# A Helical Minibinder on the Surface of a Plant Dehydratase

The surface covered by this binder is a largely helical, largely nonpolar face of very-long-chain (3R)-3-hydroxyacyl-CoA dehydratase from Pentapetalae. All structures and binding outcomes described here were computed rather than measured.

Target sequence: MPPPSNLYLFGYNSLQAFGWAIAIFRILSNFISTGSFYGGYASAGDLICLLQSVAFLEVIHGAIGLVPSGVVLPLMQWGGRTHFLLAIVRQIDEVQELPAVFITFLAWSLSEVHCIYCALSRGVVYW

Starting binder, 63 residues: QDHHEAEEEERRRLIFIILDGLLQKLAIKQYRIKENDDDDDDDDEEDEIIGEAIILLIIMVLA

In silico complex, binder last:
Amino acid sequence: MPPPSNLYLFGYNSLQAFGWAIAIFRILSNFISTGSFYGGYASAGDLICLLQSVAFLEVIHGAIGLVPSGVVLPLMQWGGRTHFLLAIVRQIDEVQELPAVFITFLAWSLSEVHCIYCALSRGVVYW
Amino acid sequence: QDHHEAEEEERRRLIFIILDGLLQKLAIKQYRIKENDDDDDDDDEEDEIIGEAIILLIIMVLA
Repeated sequence: MPPPSNLYLFGYNSLQAFGWAIAIFRILSNFISTGSFYGGYASAGDLICLLQSVAFLEVIHGAIGLVPSGVVLPLMQWGGRTHFLLAIVRQIDEVQELPAVFITFLAWSLSEVHCIYCALSRGVVYW
Repeated sequence: QDHHEAEEEERRRLIFIILDGLLQKLAIKQYRIKENDDDDDDDDEEDEIIGEAIILLIIMVLA
């Protein structure tokens, strides 16, 4: 049986990967159905806000030494994305419909799934 | 144990922070263009912004 901390990280990463994969599905389904960038926030915006807010735990994981990520860079990444998402995109309806915001959501979602997949693959191999 | 894994993760986060900043600037620029209503210049600028954002998406995924 792996240590409890490894089980926790596996569970956390799996849930995050699942959530971001759902976000990819919603974004792409919206684009395919409408033929446009319009409606991407309506389809996936709340999910992305939730996933990004919960991702603060990754900063805590680095701060307590659970993972060797450090604190400064994870905090900068989380803070920049969360500020943009919650303070700008969520607050301004016109911004929610911009093609650049749609592309940003797709970039975040694809990158999160890829990075988490790599982390999960390493965790499985080491067990 | 794995300094190389920590170094790789640090490099990836630095790249993501830079790319996030560029994507955010493109989004703000796109918002300003739509708010200001200049039809001929707006069309060319908007296509350019979309293209640049897609390039940044590809770079971010490949990192």

The binder's first helix ran from target Tyr126, past Leu73, Arg81 and Phe84, to Leu98. Its second helix lay along target Ile103, Ala107 and Leu110. Each design was made from the running best, initially the starting binder, and compared with it. All mutations were in the binder.

## The surface around target Phe84 and Ile103

The first design combined Asp2→His, Glu10→Val, Leu22→Ala and Gln24→Tyr. On the target, Asp2 had grazed Tyr126, Glu10 had met Leu73 and Gln24 had met Phe84; Leu22 had no lasting partner. With these mutations included, the binder was predicted to track the running best closely, and they were not kept. Val10 stayed on target Leu73 and Tyr24 added target Ile88, while His2 made no stable contact. Small gains and losses may have cancelled.

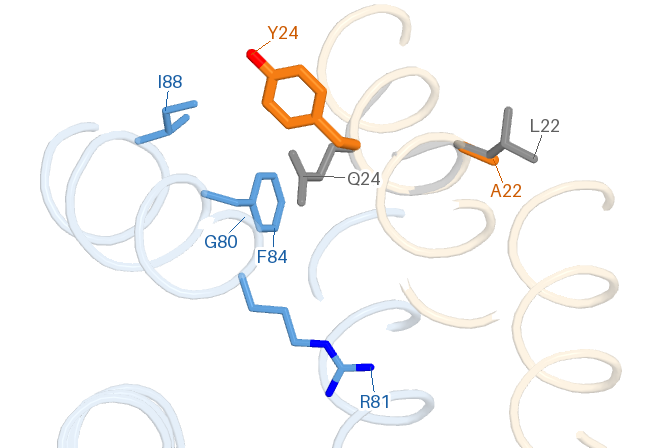
Gln24→Tyr and Leu22→Ala, with old side chains gray, new ones orange, and target Gly80, Arg81, Phe84 and Ile88 blue. In every panel, a dashed line is a polar contact in that particular model; only those that persist from model to model count as bonds in the text.

Glu5→Arg, Ala27→Phe, Ile50→Phe and Ala53→Lys came next. Glu5 had hydrogen-bonded to target Tyr126, while Ala27 had rested on target Phe84, Ile50 on target Phe37 and Pro99, and Ala53 on target Ile103. Together the changes sharply decreased predicted affinity. The binder could not be placed reliably, so new contacts were unknown, but large side chains replacing two interface alanines may have caused crowding.

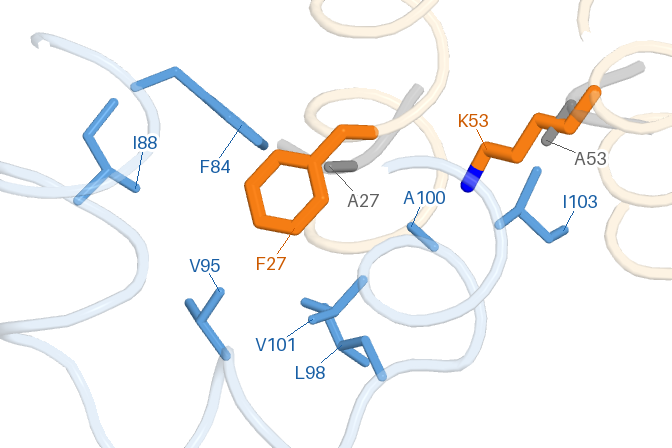
Ala27→Phe and Ala53→Lys with target Phe84, Ala100, Val101 and Ile103.

Ile54→Phe altered a second-helix residue lying against target Ile103. Modeling suggested that the binder retained about the same affinity, and isoleucine stayed. The ring kept that contact and reached target Phe37, so the position seemed to have room for extra bulk without rewarding it.

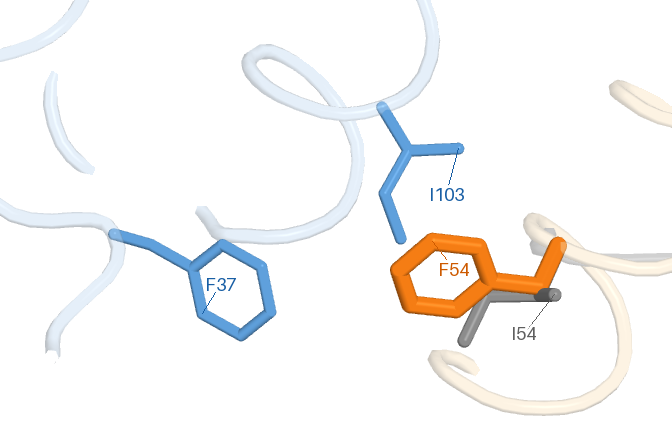
Ile54→Phe beside target Phe37 and Ile103.

## The center, from target Arg81 to Ala107

Leu23→Thr replaced a side chain that had leaned on target Thr104. With this mutation included, the binder was predicted to underperform the running best. Thr23 only brushed its partner, and the hydrogen bond from binder Asp20 to target Trp108 disappeared. The longer, nonpolar leucine probably filled space that helped steady this neighboring bond.

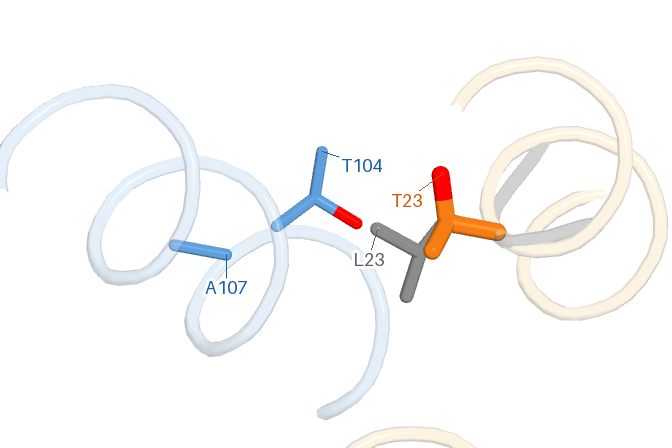
Leu23→Thr beside target Thr104 and Ala107.

Asp20→Gln changed the aspartate itself, which had formed a salt bridge with target Arg81 as well as the bond to target Trp108. The change greatly decreased the binder's predicted affinity. Gln20 still lay against the arginine but made neither polar interaction, and several nearby packing contacts were lost. A neutral amide cannot balance a positive charge, which suggests that the carboxylate anchored this region.

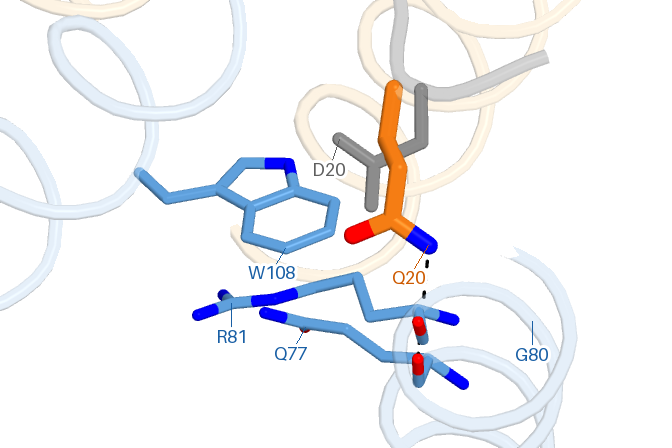
Asp20→Gln among target Gln77, Gly80, Arg81 and Trp108.

Leu57→Pro substituted a residue nestled among target Ile103, Leu106 and Ala107. Modeling suggested that the binder lost a great deal of affinity. Pro57 no longer reached target Leu106. Proline also lacks the backbone amide hydrogen that a helix uses for bonding, so strain may have compounded the poorer packing.

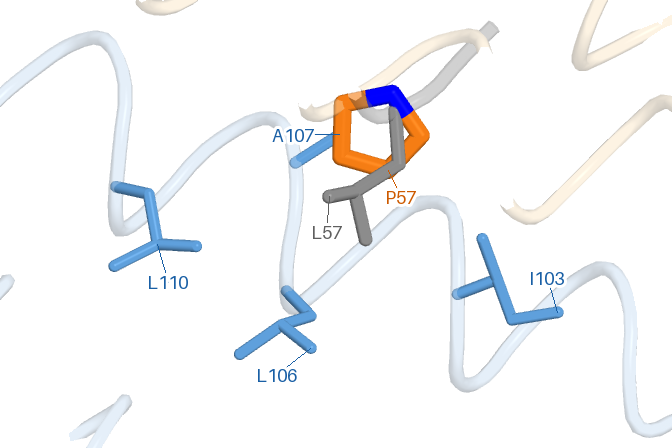
Leu57→Pro with target Ile103, Leu106, Ala107 and Leu110.

## The rim at target Leu98 and the faces of both helices

Lys34→Arg exchanged one positive residue for another where the first helix met target Leu98. With arginine included, the binder was predicted to outbind the running best, and this design took its place. Arg34 touched the same leucine, so the contacts did not explain the gain.

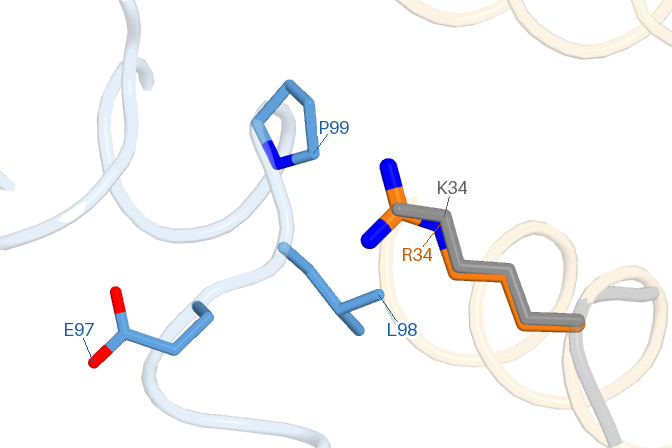
Lys34→Arg beside target Glu97, Leu98 and Pro99.

Arg12→Gln, Gln24→Arg, Ala27→Leu and Ala53→Glu were then made together. Arg12 had skimmed target Cys115, and Ala53 had met target Ile103. Gln24 and Ala27 had shared target Phe84, with Gln24 also hydrogen-bonding to the backbone of target Gly80. The changes severely reduced predicted affinity and left no dependable model of the complex. Possible causes included a charge against target Ile103 and repulsion between binder Arg24 and target Arg81.

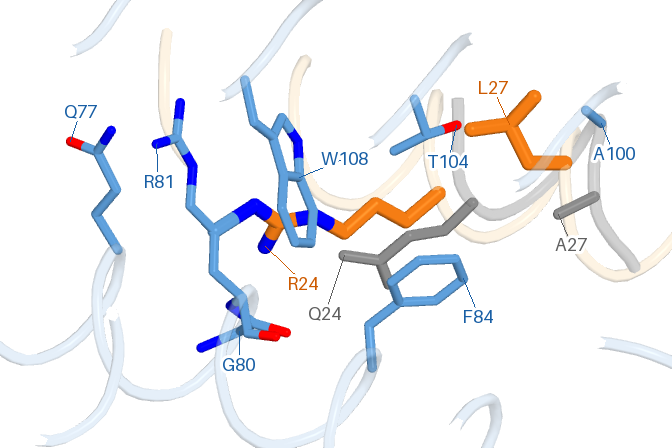
Gln24→Arg and Ala27→Leu with target Gly80, Arg81, Phe84 and Ala100.

Another design carried Glu9→Tyr, Ile49→Leu, Ile54→Thr and Leu57→Ser. Glu9 had lacked a regular partner, and Ile49 had grazed target Ala100. Ile54 and Leu57 had covered target Ile103, the leucine also reaching target Leu106 and Ala107. Modeling suggested that the binder lost affinity. Tyr9 gained target Pro68, Tyr126 and Trp127, but Thr54 scarcely reached its partner and Ser57 kept only target Ala107. Small polar groups probably covered this nonpolar patch poorly.

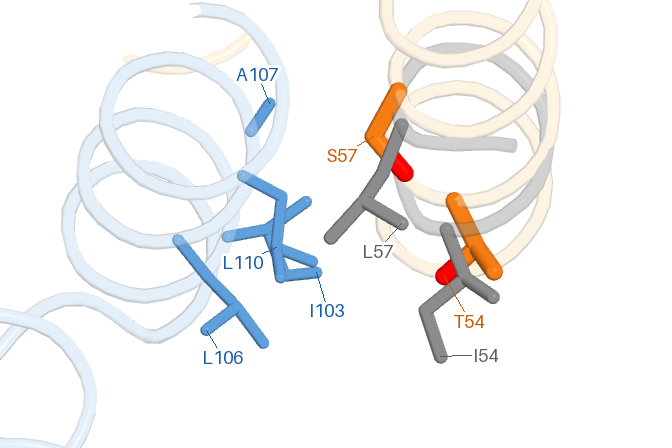
Leu57→Ser and Ile54→Thr with target Ile103, Leu106, Ala107 and Leu110.

Ile17→His, Asp20→Trp, Tyr31→Phe and Val61→Ser spanned both helices. On the target, Ile17 had touched Leu73, Met76 and Gln77; Asp20 had engaged Arg81 and Trp108; Tyr31 had met Glu94 and Val95; and Val61 had met Leu110 and His114. With this set included, the binder was predicted to fall far below the running best. No trustworthy arrangement emerged. Losing Asp20 was a likely contributor, given the earlier glutamine result, although this design did not isolate it.

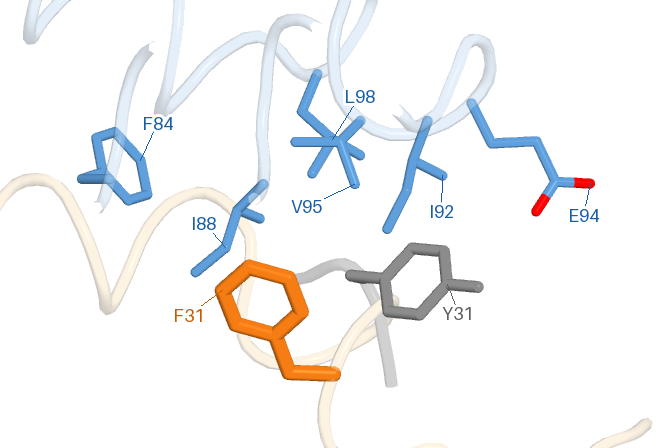
Tyr31→Phe, laid onto the earlier design's pose, near target Ile92, Glu94, Val95 and Leu98.

Ile17→Thr, Leu26→Ala, Leu57→Val and Val61→Leu followed. Ile17 had sat by target Leu73, Met76 and Gln77, Leu26 had brushed target Ala100, and Leu57 and Val61 had lined the target helix from Ile103 to His114. The changes strongly decreased computed affinity. Leu61 still met target Leu110, but Thr17 merely grazed target Gln77 and Val57 held only target Ala107. Since valine is also nonpolar, reach may have mattered as well as hydrophobicity at position 57.

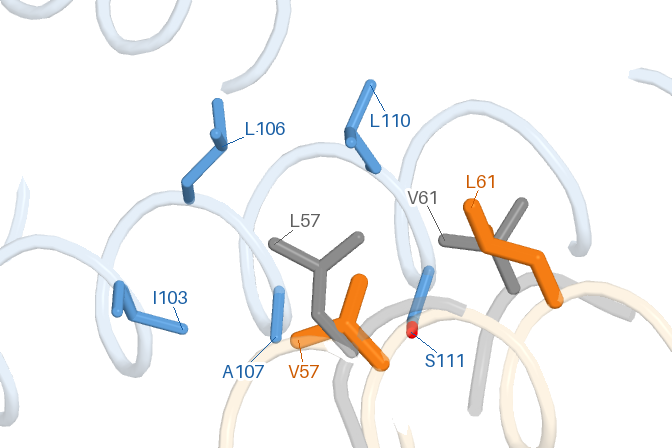
Leu57→Val and Val61→Leu with target Ile103, Leu106, Ala107 and Leu110.

## Along the first helix, from target Val95 to Gln77

Tyr31→His changed the ring lying over target Glu94 and Val95. Modeling suggested that the binder retained its affinity, and the running best stood. His31 kept only the valine contact, implying that packing against the glutamate contributed little.

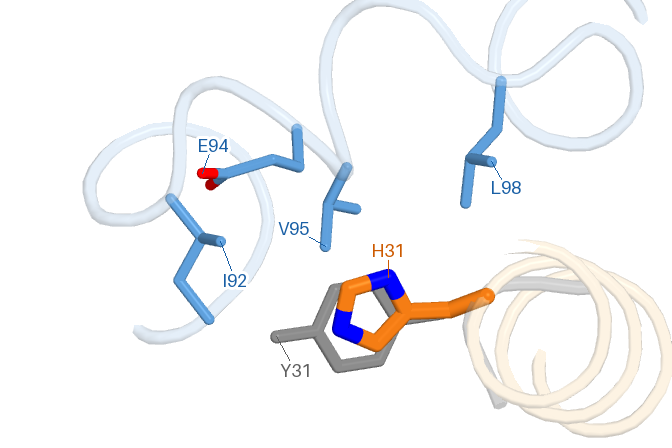
Tyr31→His near target Ile92, Glu94, Val95 and Leu98.

Phe16→His and Gln24→Tyr were combined with Asp39→Gly in the binder's loop and Asp44→Glu in its second helix. Phe16 had contacted target Gln77 and Cys115, and Gln24 target Gly80 and Phe84; neither aspartate had a steady partner. With all four included, the binder was predicted to outbind the running best, and all were carried forward. His16 lightly touched target Gln77, Arg81, Ser111 and Cys115, Tyr24 spanned target Phe84 and Ile88, and binder Ile50 gained target Ile103. Histidine may have suited its fairly polar surroundings, but no single mutation could be credited, and Tyr24 had already appeared in a design that brought no gain.

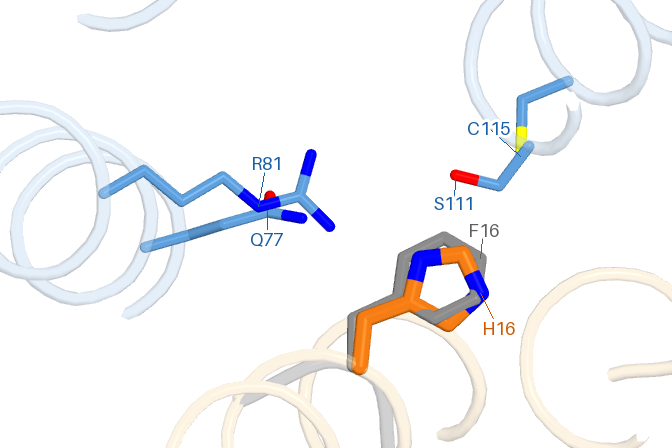
Phe16→His among target Gln77, Arg81, Ser111 and Cys115.

Glu9→Asp, Arg13→Ile, Leu26→Phe and Ala27→Pro all fell in the first helix. Arg13 had lain across target Leu73 and Pro74 and hydrogen-bonded to target Gln77. Glu9 had been unengaged, Leu26 had skimmed target Ala100, and Ala27 had met target Phe84. The changes greatly lowered predicted affinity, and the binder's placement became uncertain. A proline within the helix and the loss of the arginine's hydrogen bond were both plausible causes.

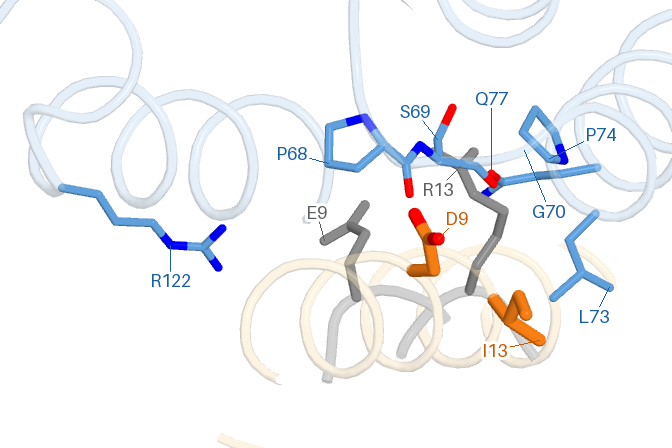
Arg13→Ile and Glu9→Asp, laid onto the earlier design's pose, near target Pro68, Leu73, Pro74 and Gln77.

The next design combined Glu9→Ala, Leu19→Ala, Ala27→Val and Tyr31→His. Glu9 and Leu19 had made no lasting contact, whereas Ala27 had touched target Phe84, and Tyr31 target Glu94 and Val95. Modeling suggested that the binder gained affinity, and it became the running best. Ala9 settled against target Tyr126 and Trp127, Val27 added target Ala100 and Val101, and His31 kept target Val95. Binder Leu57 also reached target Leu110, while binder Met60 loosened. As His31 alone had been neutral, the snugger fit at positions 9 and 27 was a reasonable, though unproven, explanation.

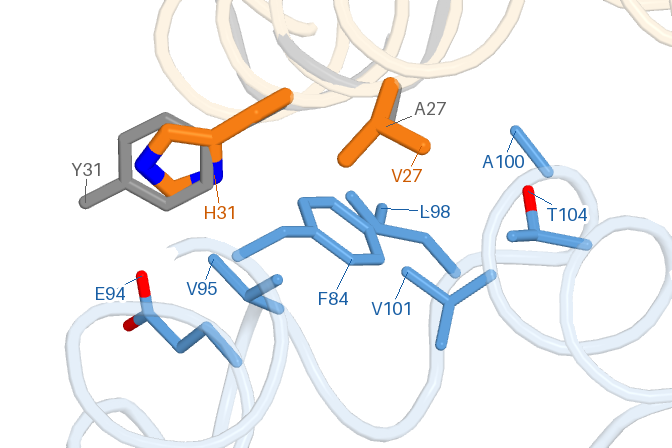
Ala27→Val and Tyr31→His with target Phe84, Val95, Ala100 and Val101.

## Around target Leu110, Tyr126 and Leu73

Ala6→Ser, Ala53→Leu, Leu57→Phe and Met60→Gln were introduced together. On the target, Ala6 had met Pro68 and Tyr126, Ala53 had touched Ile103, Leu57 had spanned Ile103 to Leu110, and Met60 had brushed Arg81, Ala107, Trp108 and Ser111. With these included, the binder was predicted to trail the running best by a wide margin. Leu53 added target Ala100 and Phe57 kept the leucine's partners, yet binder Leu23 lost target Thr104 and binder Ile50 lost target Phe37 and Pro99. The added bulk may have wedged the surfaces apart.

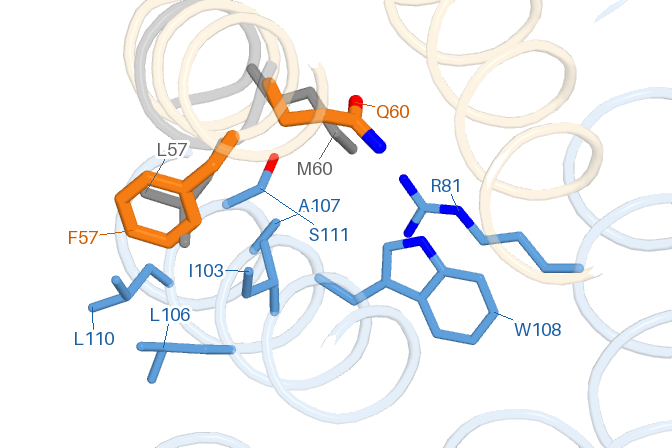
Leu57→Phe and Met60→Gln with target Ile103, Ala107, Leu110 and Ser111.

Glu5→Ile replaced a residue in glancing contact with target Arg122, Val124 and Tyr126. The change did not appreciably alter predicted affinity and was not kept. Ile5 lay more firmly against target Val124 and Tyr126, but extra packing at this peripheral position apparently counted for little.

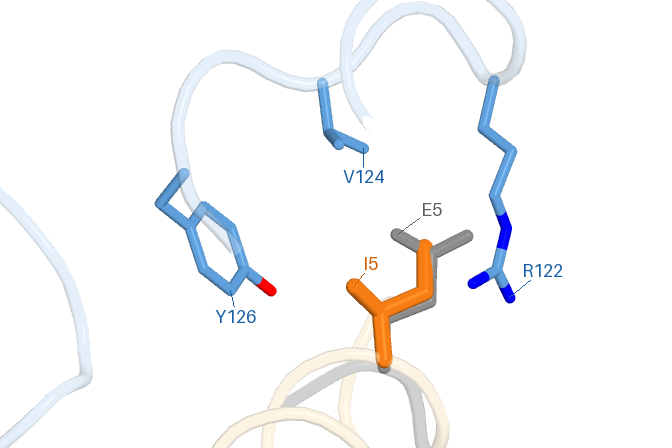
Glu5→Ile beside target Arg122, Val124 and Tyr126.

Arg13→His, His16→Ser, Ile17→Met and Tyr24→Trp formed another design. Arg13 and Ile17 had both contacted target Leu73 and Gln77, His16 had grazed the same glutamine and its neighbors, and Tyr24 had covered target Phe84 and Ile88. Modeling suggested a large loss of affinity. His13 kept a hydrogen bond to target Gln77 and Met17 added target Met76, but Trp24 missed target Ile88 and binder Ile54 left target Ile103. These modest shifts did not fully explain so large a drop.

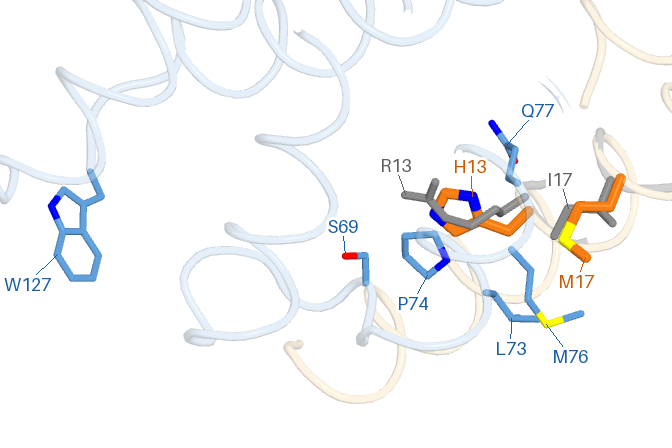
Arg13→His and Ile17→Met with target Leu73, Pro74, Met76 and Gln77.

## The whole interface

The best design overall carried Glu9→Ala, Phe16→His, Leu19→Ala, Gln24→Tyr, Ala27→Val, Tyr31→His, Lys34→Arg, Asp39→Gly and Asp44→Glu. It was predicted to bind far better than the starting binder, and its interface was modeled with confidence.

Final sequence: QDHHEAEEAERRRLIHIIADGLLYKLVIKQHRIRENDDGDDDDEEEDEIIGEAIILLIIMVLA

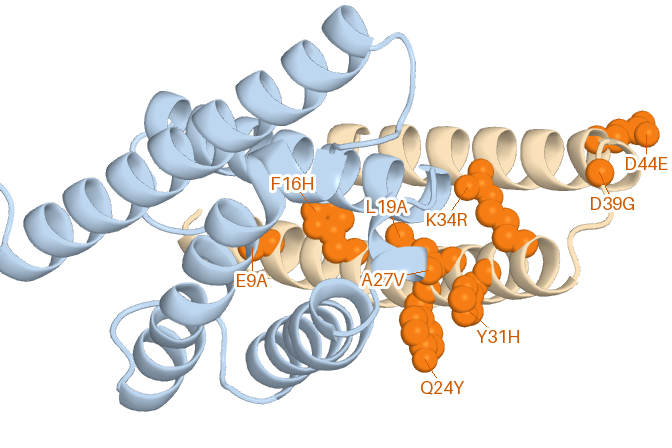
The final complex, with the target pale blue, the binder pale orange, and side chains that differ from the start as orange spheres.

The predictions favored a polar anchor surrounded by closely fitted nonpolar side chains. Single mutations gave the firmest evidence: aspartate at binder position 20 for target Arg81 and Trp108, leucine at 23 for target Thr104, leucine at 57 for target Ile103, Leu106 and Ala107, and arginine over lysine at 34 by target Leu98.

Combined mutations suggested, less certainly, keeping binder Arg13 and Ile17 by target Leu73 and Gln77, Tyr24 and Val27 by target Phe84, and Ile50 and a small Ala53 by target Ile103. Binder Ala9 and His16 also belonged to improved designs, while positions 5, 31 and 54 each tolerated a lone substitution without benefit.

The predictions disfavored removing the carboxylate at 20, and they went against designs that put proline in a helix, shortened the side chains at 17, 23 or 57, or brought bulk or charge to 53. Added contacts alone did not ensure better predicted binding, particularly when established ones were lost.